# Mutations at the interface of a nanobody and a lipoprotein

The target was a lipoprotein with this sequence: MKKFAVVLSVPLLLSACAYFQKNPDAGEPVTDTTTQRSVNDVVACLTQVATSHNAAFKSTAIPQGQMLDFGDSNIIKVRSDNGATTYRFYAGKRHVNNLWIETAGKTCAP

The starting binder was a nanobody (VHH) with this sequence: DVQLVESGGGLVQPGGSLRLSCAASESIDSSYIMAWYRQGPGEQRELVAVIWDDGSLYYADSVKGRFTISRDNAKNMVYLLMSNLRPEDTAVYYCNRLGFGPWGQGTQVTVSS

In silico complex, binder last:
Amino acid sequence: MKKFAVVLSVPLLLSACAYFQKNPDAGEPVTDTTTQRSVNDVVACLTQVATSHNAAFKSTAIPQGQMLDFGDSNIIKVRSDNGATTYRFYAGKRHVNNLWIETAGKTCAP
Amino acid sequence: DVQLVESGGGLVQPGGSLRLSCAASESIDSSYIMAWYRQGPGEQRELVAVIWDDGSLYYADSVKGRFTISRDNAKNMVYLLMSNLRPEDTAVYYCNRLGFGPWGQGTQVTVSS
Repeated sequence: MKKFAVVLSVPLLLSACAYFQKNPDAGEPVTDTTTQRSVNDVVACLTQVATSHNAAFKSTAIPQGQMLDFGDSNIIKVRSDNGATTYRFYAGKRHVNNLWIETAGKTCAP
Repeated sequence: DVQLVESGGGLVQPGGSLRLSCAASESIDSSYIMAWYRQGPGEQRELVAVIWDDGSLYYADSVKGRFTISRDNAKNMVYLLMSNLRPEDTAVYYCNRLGFGPWGQGTQVTVSS
């Protein structure tokens, strides 16, 4: 969890499900950066990286951008914001064959 | 799920042109992002061109200015018009929805003098 004071006060009504669900998800990205590349160029770069790893994803339109779902709750959101592009990675379950997702932002959103 | 069949490949000389076609078995919703990929001999598959649902386009640097992706949703077709072909364009070309896993047979393009 967590970690930082950036997390806004969520009511303490955390469900009992959080009890056996220690996944880092639902709110805090592990990568939160910006790039001067366009949303489409970032998405195309991520697609090429995923293809080189034989990985599939589902792309869904979101306001000002795209959400890429790589499975296992590994999500990247890419949005246009004030002349730049935000890049947010929400880490899910890690396997040896999907660790590249965590570092893809260094390549695709420098 | 939607099946995609690539066609239109062949043997051409350098500088020649080909138009590849991608036929979908069912209606492609205009919200799908469509792409062409290619895989050369002994190489990894690479992204070549993308057409977004709003008509925005992407091209790999190696093909920019020479290739044109387009779609005709009424006919369930996606196209790749290739011009000024070079030997390094030799590959099996695949059409797919962006990010999707299963691949079709592809269509072979061979550029040789």

All structures and effects on binding described here were predicted by computer, not measured in a laboratory.

1. The first variant combined Y58M in CDR2 with F100Y in CDR3 (numbering is sequential along each chain). In the starting design, which served as the initial baseline, binder Tyr58 rested against Ala44 on a target helix, and Phe100 only brushed target Ala56 and Phe57. The variant ranked lower and was set aside. It could not be placed on the target with confidence, so no contacts explained the result, and the effects of the two mutations could not be separated.

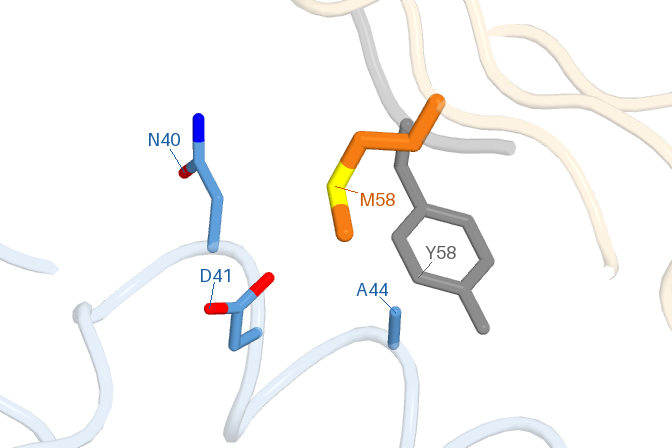
Y58M is shown near target Asn40, Asp41 and Ala44, with the old side chain in gray, the new one in orange and target residues in blue. These views use one predicted model apiece and draw its polar contacts as dashes; the text counts only contacts that most of the models share.

2. I33T in CDR1 was paired with S56H in CDR2. Binder Ile33 had made slight contact with target Ser59 and Gln66, both in strands, and Ser56 had grazed target Asn40. This pair ranked far lower than the baseline and was dropped. No reliable binding arrangement emerged, and either mutation could have been responsible.

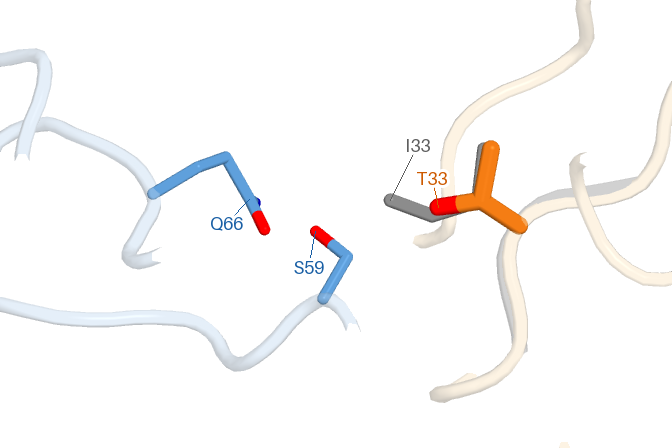
I33T is shown beside target Ser59 and Gln66, with the variant superimposed on the baseline pose.

3. G101M added a long, flexible side chain in CDR3, where the binder's glycine had scarcely reached target Ala56. The variant ranked higher and became the baseline. Met101 lay against target Asn54 and Ala56, and the added surface contact probably helped. Elsewhere, the backbone of binder Arg45 gained a hydrogen bond to target Gln48 and binder Leu98 settled against target Phe57, while binder Gln44 lost its hydrogen bond to the backbone of target Ser52.

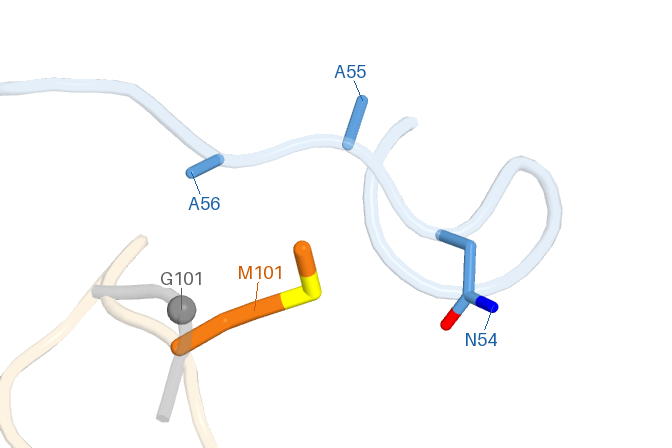
G101M is shown with target Asn54, Ala55 and Ala56.

4. I33D put a carboxylate in place of the CDR1 isoleucine that lightly touched target Ser59 and Gln66. It ranked far lower, leaving the baseline unchanged. The complex was too uncertain for its contacts to be read. Possibly the site was partly buried, so that a charged group would have had to shed water without finding a compensating partner.

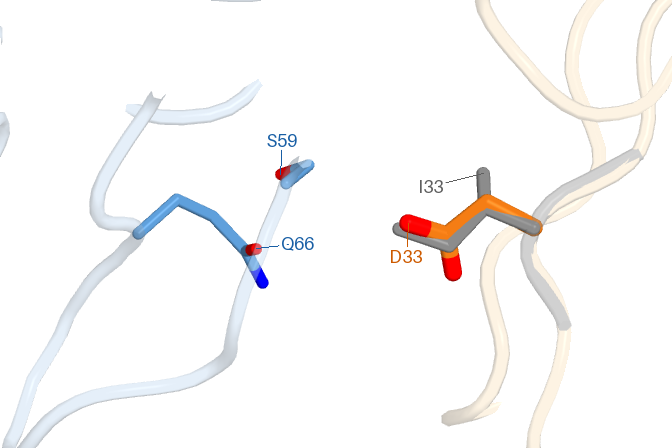
I33D is shown near target Ser59 and Gln66, with the variant overlaid on the baseline pose.

5. W52T exchanged a large aromatic residue in CDR2 for a small polar one. Binder Trp52 had covered Asn40 and Val43 on the target helix. The threonine variant ranked far lower and was not kept. No dependable pose was predicted, but a reasonable inference was that threonine was too short to replace the ring's nonpolar contact with Val43.

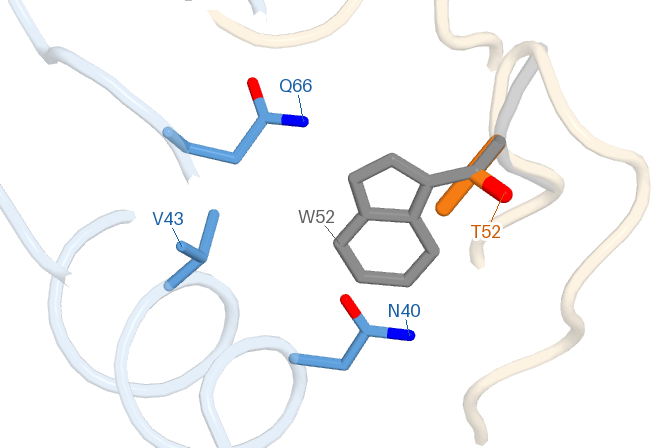
W52T is shown with target Asn40, Val43 and Gln66, with the variant placed in the baseline pose.

6. Y58W enlarged the CDR2 aromatic residue that lay against target Ala44. Ranking higher, this variant became the baseline, which now carried both G101M and Y58W. Binder Trp58 kept the contact with Ala44 and extended to target Asp41, touching it and forming a hydrogen bond. The indole probably suited this stretch of helix because it offered both a broad face to the alanine methyl group and an NH donor to the acidic side chain.

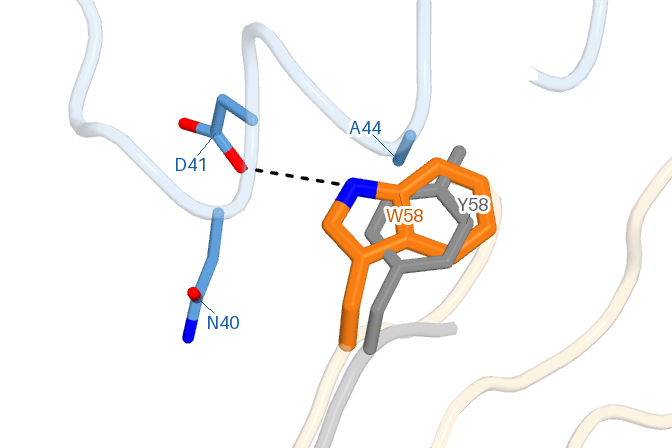
Y58W is shown beside target Asn40, Asp41 and Ala44.

7. I33M replaced the branched CDR1 isoleucine, still only just in contact with target Ser59 and Gln66, with a longer, unbranched nonpolar residue. The result ranked far lower, and isoleucine stayed. Met33 made firmer contact with target Ser59, but binder Trp58 lost its hydrogen bond to target Asp41. Taken with the threonine and aspartate variants, this suggested that both the shape and the nonpolar character of isoleucine mattered, perhaps in supporting the neighboring loops.

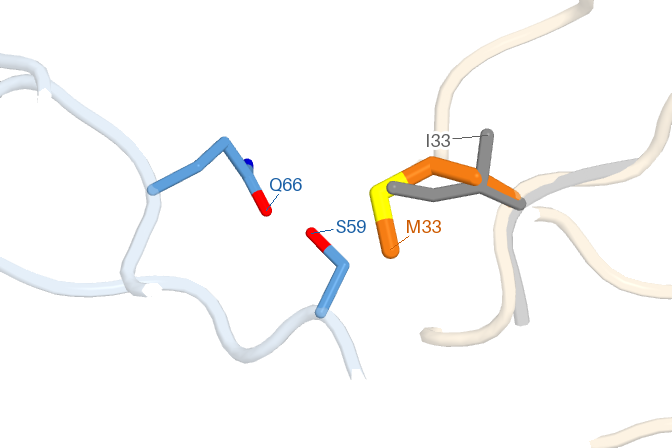
I33M is shown with target Ser59 and Gln66.

8. L57F in CDR2 was made together with G99S in CDR3. Binder Leu57 had only skimmed target Asn40, whereas Gly99 had shared a main-chain hydrogen bond with Phe57 in a target loop. The combination ranked far lower and was discarded. The binder's new Phe57 found no consistent contact, and Ser99 merely brushed target Phe57 and Lys58, although binder Ser56 gained a hydrogen bond to target Asn40. Loss of the main-chain bond was a plausible cause, but this variant isolated neither mutation.

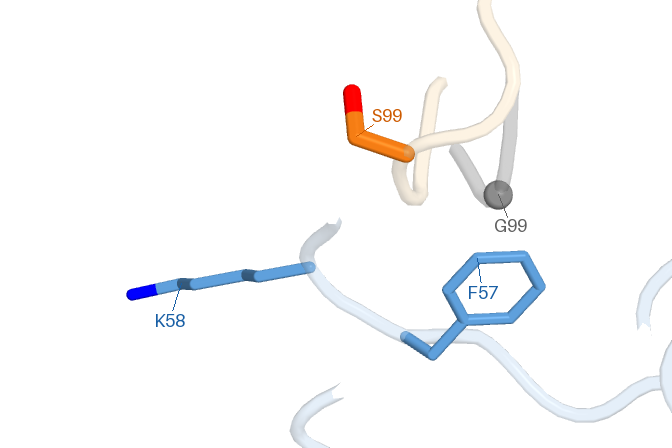
G99S, from the double mutant, is shown near target Phe57 and Lys58.

9. G99S was next made alone, changing only the glycine whose backbone bonded to that of target Phe57. It too ranked far lower, so glycine was retained. Binder Ser99 lay against target Phe57 and Lys58 and formed a hydrogen bond to the backbone of Phe57, but the direct pairing of the two main chains was gone. Even a small side chain appeared to disturb the close approach that glycine allowed.

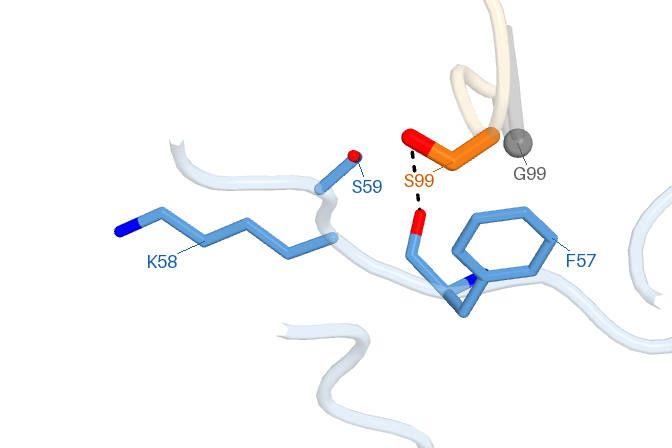
G99S is shown with target Phe57, Lys58 and Ser59.

10. W52F in CDR2 and M101T in CDR3 each reduced the size of a side chain. In the baseline, binder Trp52 contacted target Asn40 and Val43, and Met101 now lay on target Asn54 and Ala55. The variant ranked far higher, and both mutations entered the baseline. Phe52 preserved the helix contacts, while Thr101 sat against target Ala56. New hydrogen bonds joined binder Asp53 to target Gln66 and binder Ser56 to target Asn40. The smaller ring may have let CDR2 seat more closely while still covering Val43, although the gain could not be assigned to either mutation alone.

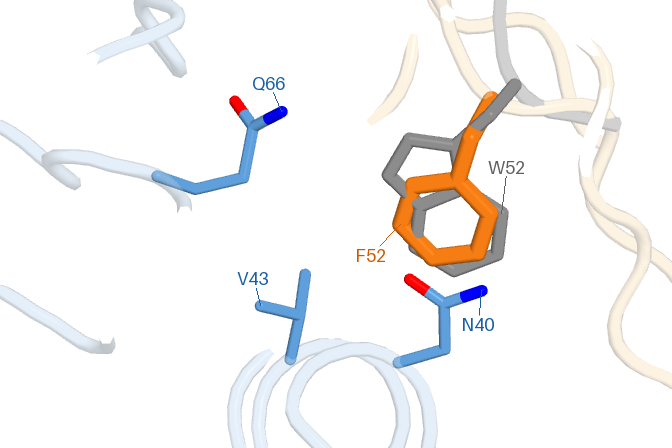
W52F is shown beside target Asn40, Val43 and Gln66.

11. W58F in CDR2 was combined with G99L in CDR3. Binder Trp58 had touched target Ala44 and Asp41, hydrogen bonding to the latter, and Gly99 had paired with the backbone of target Phe57. The double mutant ranked far lower and was not pursued. Phe58 contacted target Ala44 and Gln48 but had no donor for Asp41. Leu99 kept the backbone bond and touched target Ala50, Ala55, Ala56 and Phe57. Binder Tyr37 gained contact with target Thr51 and binder Asp54 bonded to target Asn40, but framework Leu47 lost its contact with target Ala44 and its backbone bond to Gln48. The binder seemed to have shifted along the helix, through either mutation or both.

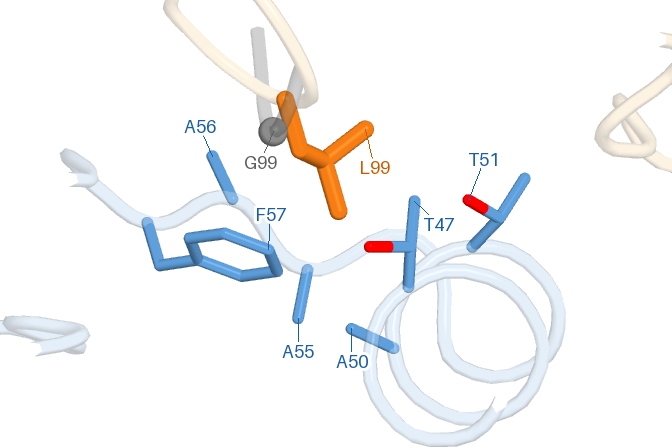
G99L, from the double mutant, is shown among target Thr47, Ala50, Thr51, Ala55, Ala56 and Phe57.

12. S56N substituted an amide for the hydroxyl of binder Ser56, which hydrogen bonded from CDR2 to target Asn40. This variant ranked far lower, and the baseline stood. Asn56 made only glancing contact with Asn40, and the bond was absent. Asparagine can both donate and accept hydrogen bonds, so the likely problem was geometry: its polar atoms lay farther from the backbone than the serine hydroxyl had.

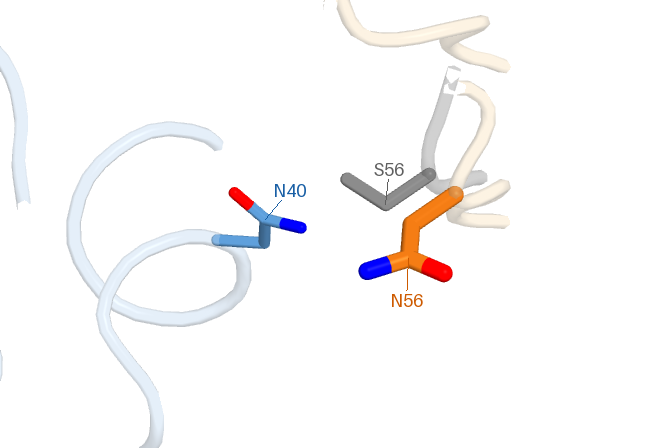
S56N is shown next to target Asn40.

13. D53S shortened and neutralized the CDR2 aspartate that hydrogen bonded to Gln66 on a target strand. With serine, the design ranked far lower, and aspartate was kept. Binder Ser53 hardly reached Gln66 and formed no bond with it. The carboxylate had probably supplied both the reach and the strong acceptor suited to the glutamine amide.

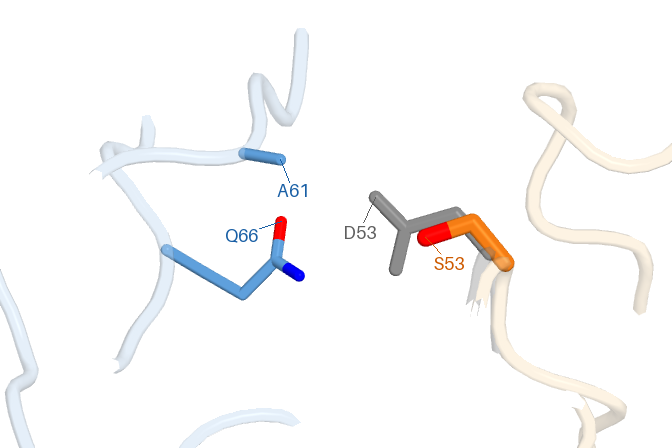
D53S is shown with target Ala61 and Gln66.

14. L98V trimmed the CDR3 leucine that contacted both Thr47 on the target helix and Phe57 in the target loop. The variant ranked about level with the baseline, which kept leucine. Binder Val98 touched the same residues, and framework Tyr37 gained contact with target Thr51. The site apparently accepted either branched aliphatic side chain, since each could span the helix and the loop.

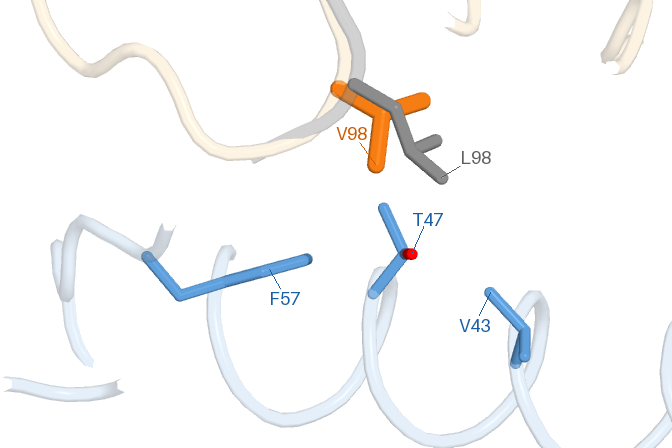
L98V is shown near target Val43, Thr47 and Phe57.

15. D53I in CDR2 accompanied L98G in CDR3. Binder Asp53 had bonded to target Gln66, and Leu98 had rested on target Thr47 and Phe57. Together the mutations ranked far lower, and neither was carried forward. Ile53 lay on target Ser59 and Thr60 with no bond to Gln66, and Gly98 kept only faint contacts. Binder Ser31 paired with the backbone of target Ser59, binder Ile33 replaced Tyr37 against target Thr47, and Tyr37 bonded to target Thr51. Meanwhile binder Gly99 lost its backbone bond to target Phe57. The new contacts apparently did not make up for those lost, though each mutation's share was unknown.

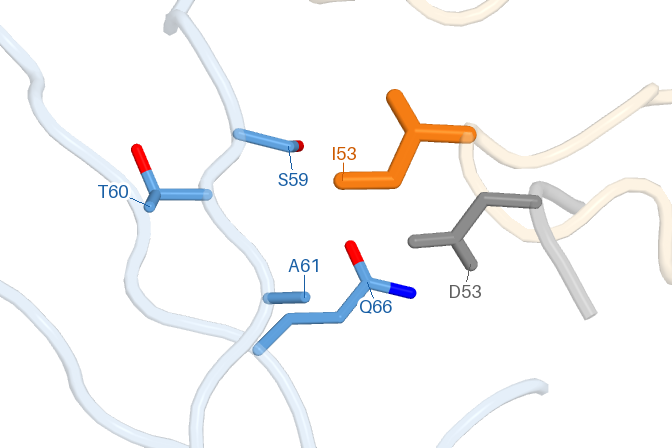
D53I is shown with target Ser59, Thr60, Ala61 and Gln66.

16. G99L was tested by itself, at the CDR3 glycine paired with the main chain of target Phe57. It ranked far lower and was rejected. Binder Leu99 retained that hydrogen bond and added contact with target Ala50, Ala55, Ala56 and Phe57, so the contacts did not explain the drop. One possibility, consistent with the serine variants, was that the loop needed a backbone conformation that glycine adopts more easily than other residues.

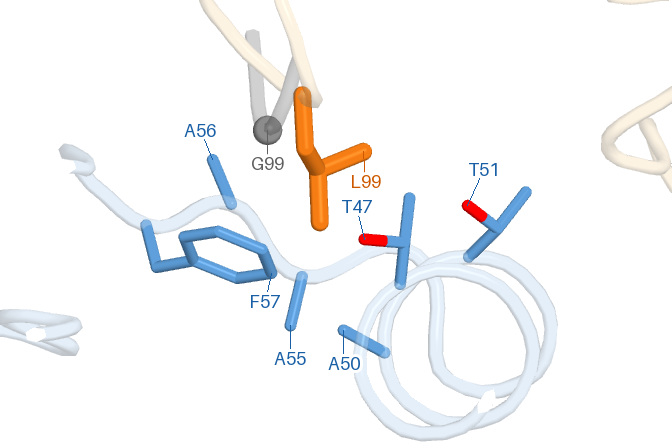
G99L is shown beside target Thr47, Ala50, Thr51, Ala55, Ala56 and Phe57.

17. F52Q and D53W changed adjacent CDR2 positions. Binder Phe52 had covered target Asn40 and Val43, and Asp53 had bonded to target Gln66. The variant ranked far lower, so the baseline remained. Gln52 hydrogen bonded to the backbone and side chain of Asn40 but left Val43. Trp53 spread over target Val39, Asn40, Val43 and Gln66 without the bond to Gln66. Despite other new contacts, framework Tyr37 came away from target Thr47, and Leu47 lost its hold on target Ala44 and Gln48. Moving the aromatic bulk along the loop may have displaced the framework from the helix.

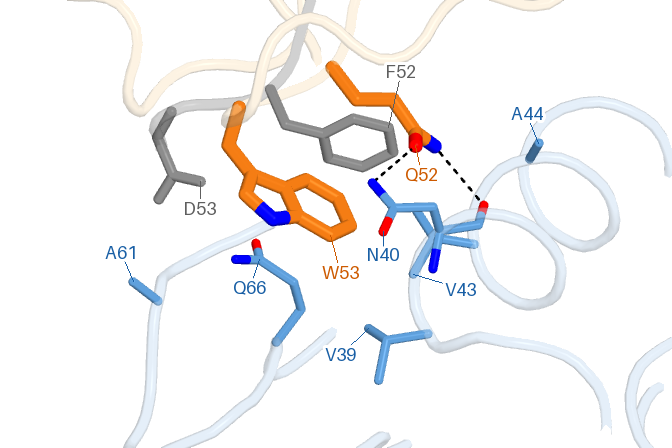
F52Q and D53W are shown among target Val39, Asn40, Val43, Ala44, Ala61 and Gln66.

18. S56N was paired with L57T in CDR2, where binder Ser56 had hydrogen bonded to target Asn40 and Leu57 had grazed the same residue. The pair ranked far lower and was not adopted. Asn56 lost the bond, Thr57 made no lasting contact, and binder Trp58 no longer bonded to target Asp41, although framework Tyr37 gained contact with target Thr51. S56N alone had caused a large drop and might have accounted for this one, leaving the effect of L57T unresolved.

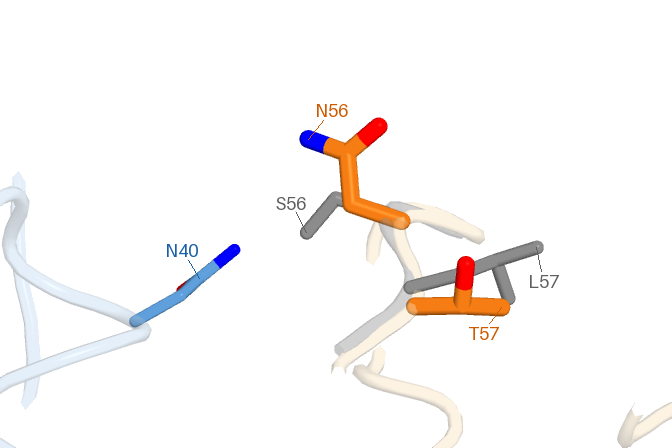
S56N and L57T are shown beside target Asn40.

The best design overall was variant 10, which differed from the start by W52F, Y58W and G101T. It ranked far higher than the starting nanobody, and its interface was predicted with confidence.

Its sequence was: DVQLVESGGGLVQPGGSLRLSCAASESIDSSYIMAWYRQGPGEQRELVAVIFDDGSLWYADSVKGRFTISRDNAKNMVYLLMSNLRPEDTAVYYCNRLGFTPWGQGTQVTVSS

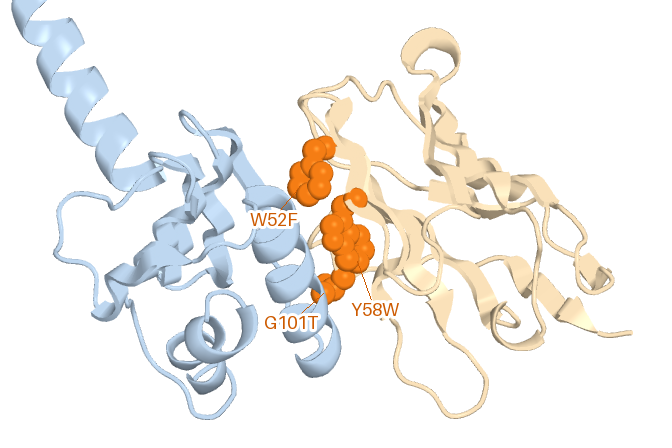
The whole final complex is shown with the target in pale blue, the binder in pale orange and the side chains changed by W52F, Y58W and G101T as orange spheres.

The predictions favored a binder that laid its framework along the target helix, with Tyr37 on Thr47, Arg45 on Thr51, Leu47 on Ala44 and Thr47, and the backbones of Arg45 and Leu47 bonded to Gln48. In CDR2 they favored an aromatic ring at position 52 over target Asn40 and Val43, with phenylalanine in the best design, and tryptophan at 58 to cover target Ala44 and bond to Asp41. The polar contacts called for closely matched side chains: Asp53 for target Gln66 and Ser56 for target Asn40. In CDR3 the preference was for leucine or valine at 98, glycine at 99 paired with the backbone of target Phe57, and a side chain at 101 that reached target Ala56. Methionine there improved on glycine, whereas threonine was tested only alongside W52F.

The predictions disfavored adding a side chain at binder position 99, replacing Ile33 despite its slight contact with the target, exchanging the ring at 52 for a polar residue, and giving up the hydrogen bonds of CDR2. Extra contact alone was a poor guide to predicted binding, since several variants that touched new parts of the target ranked far lower.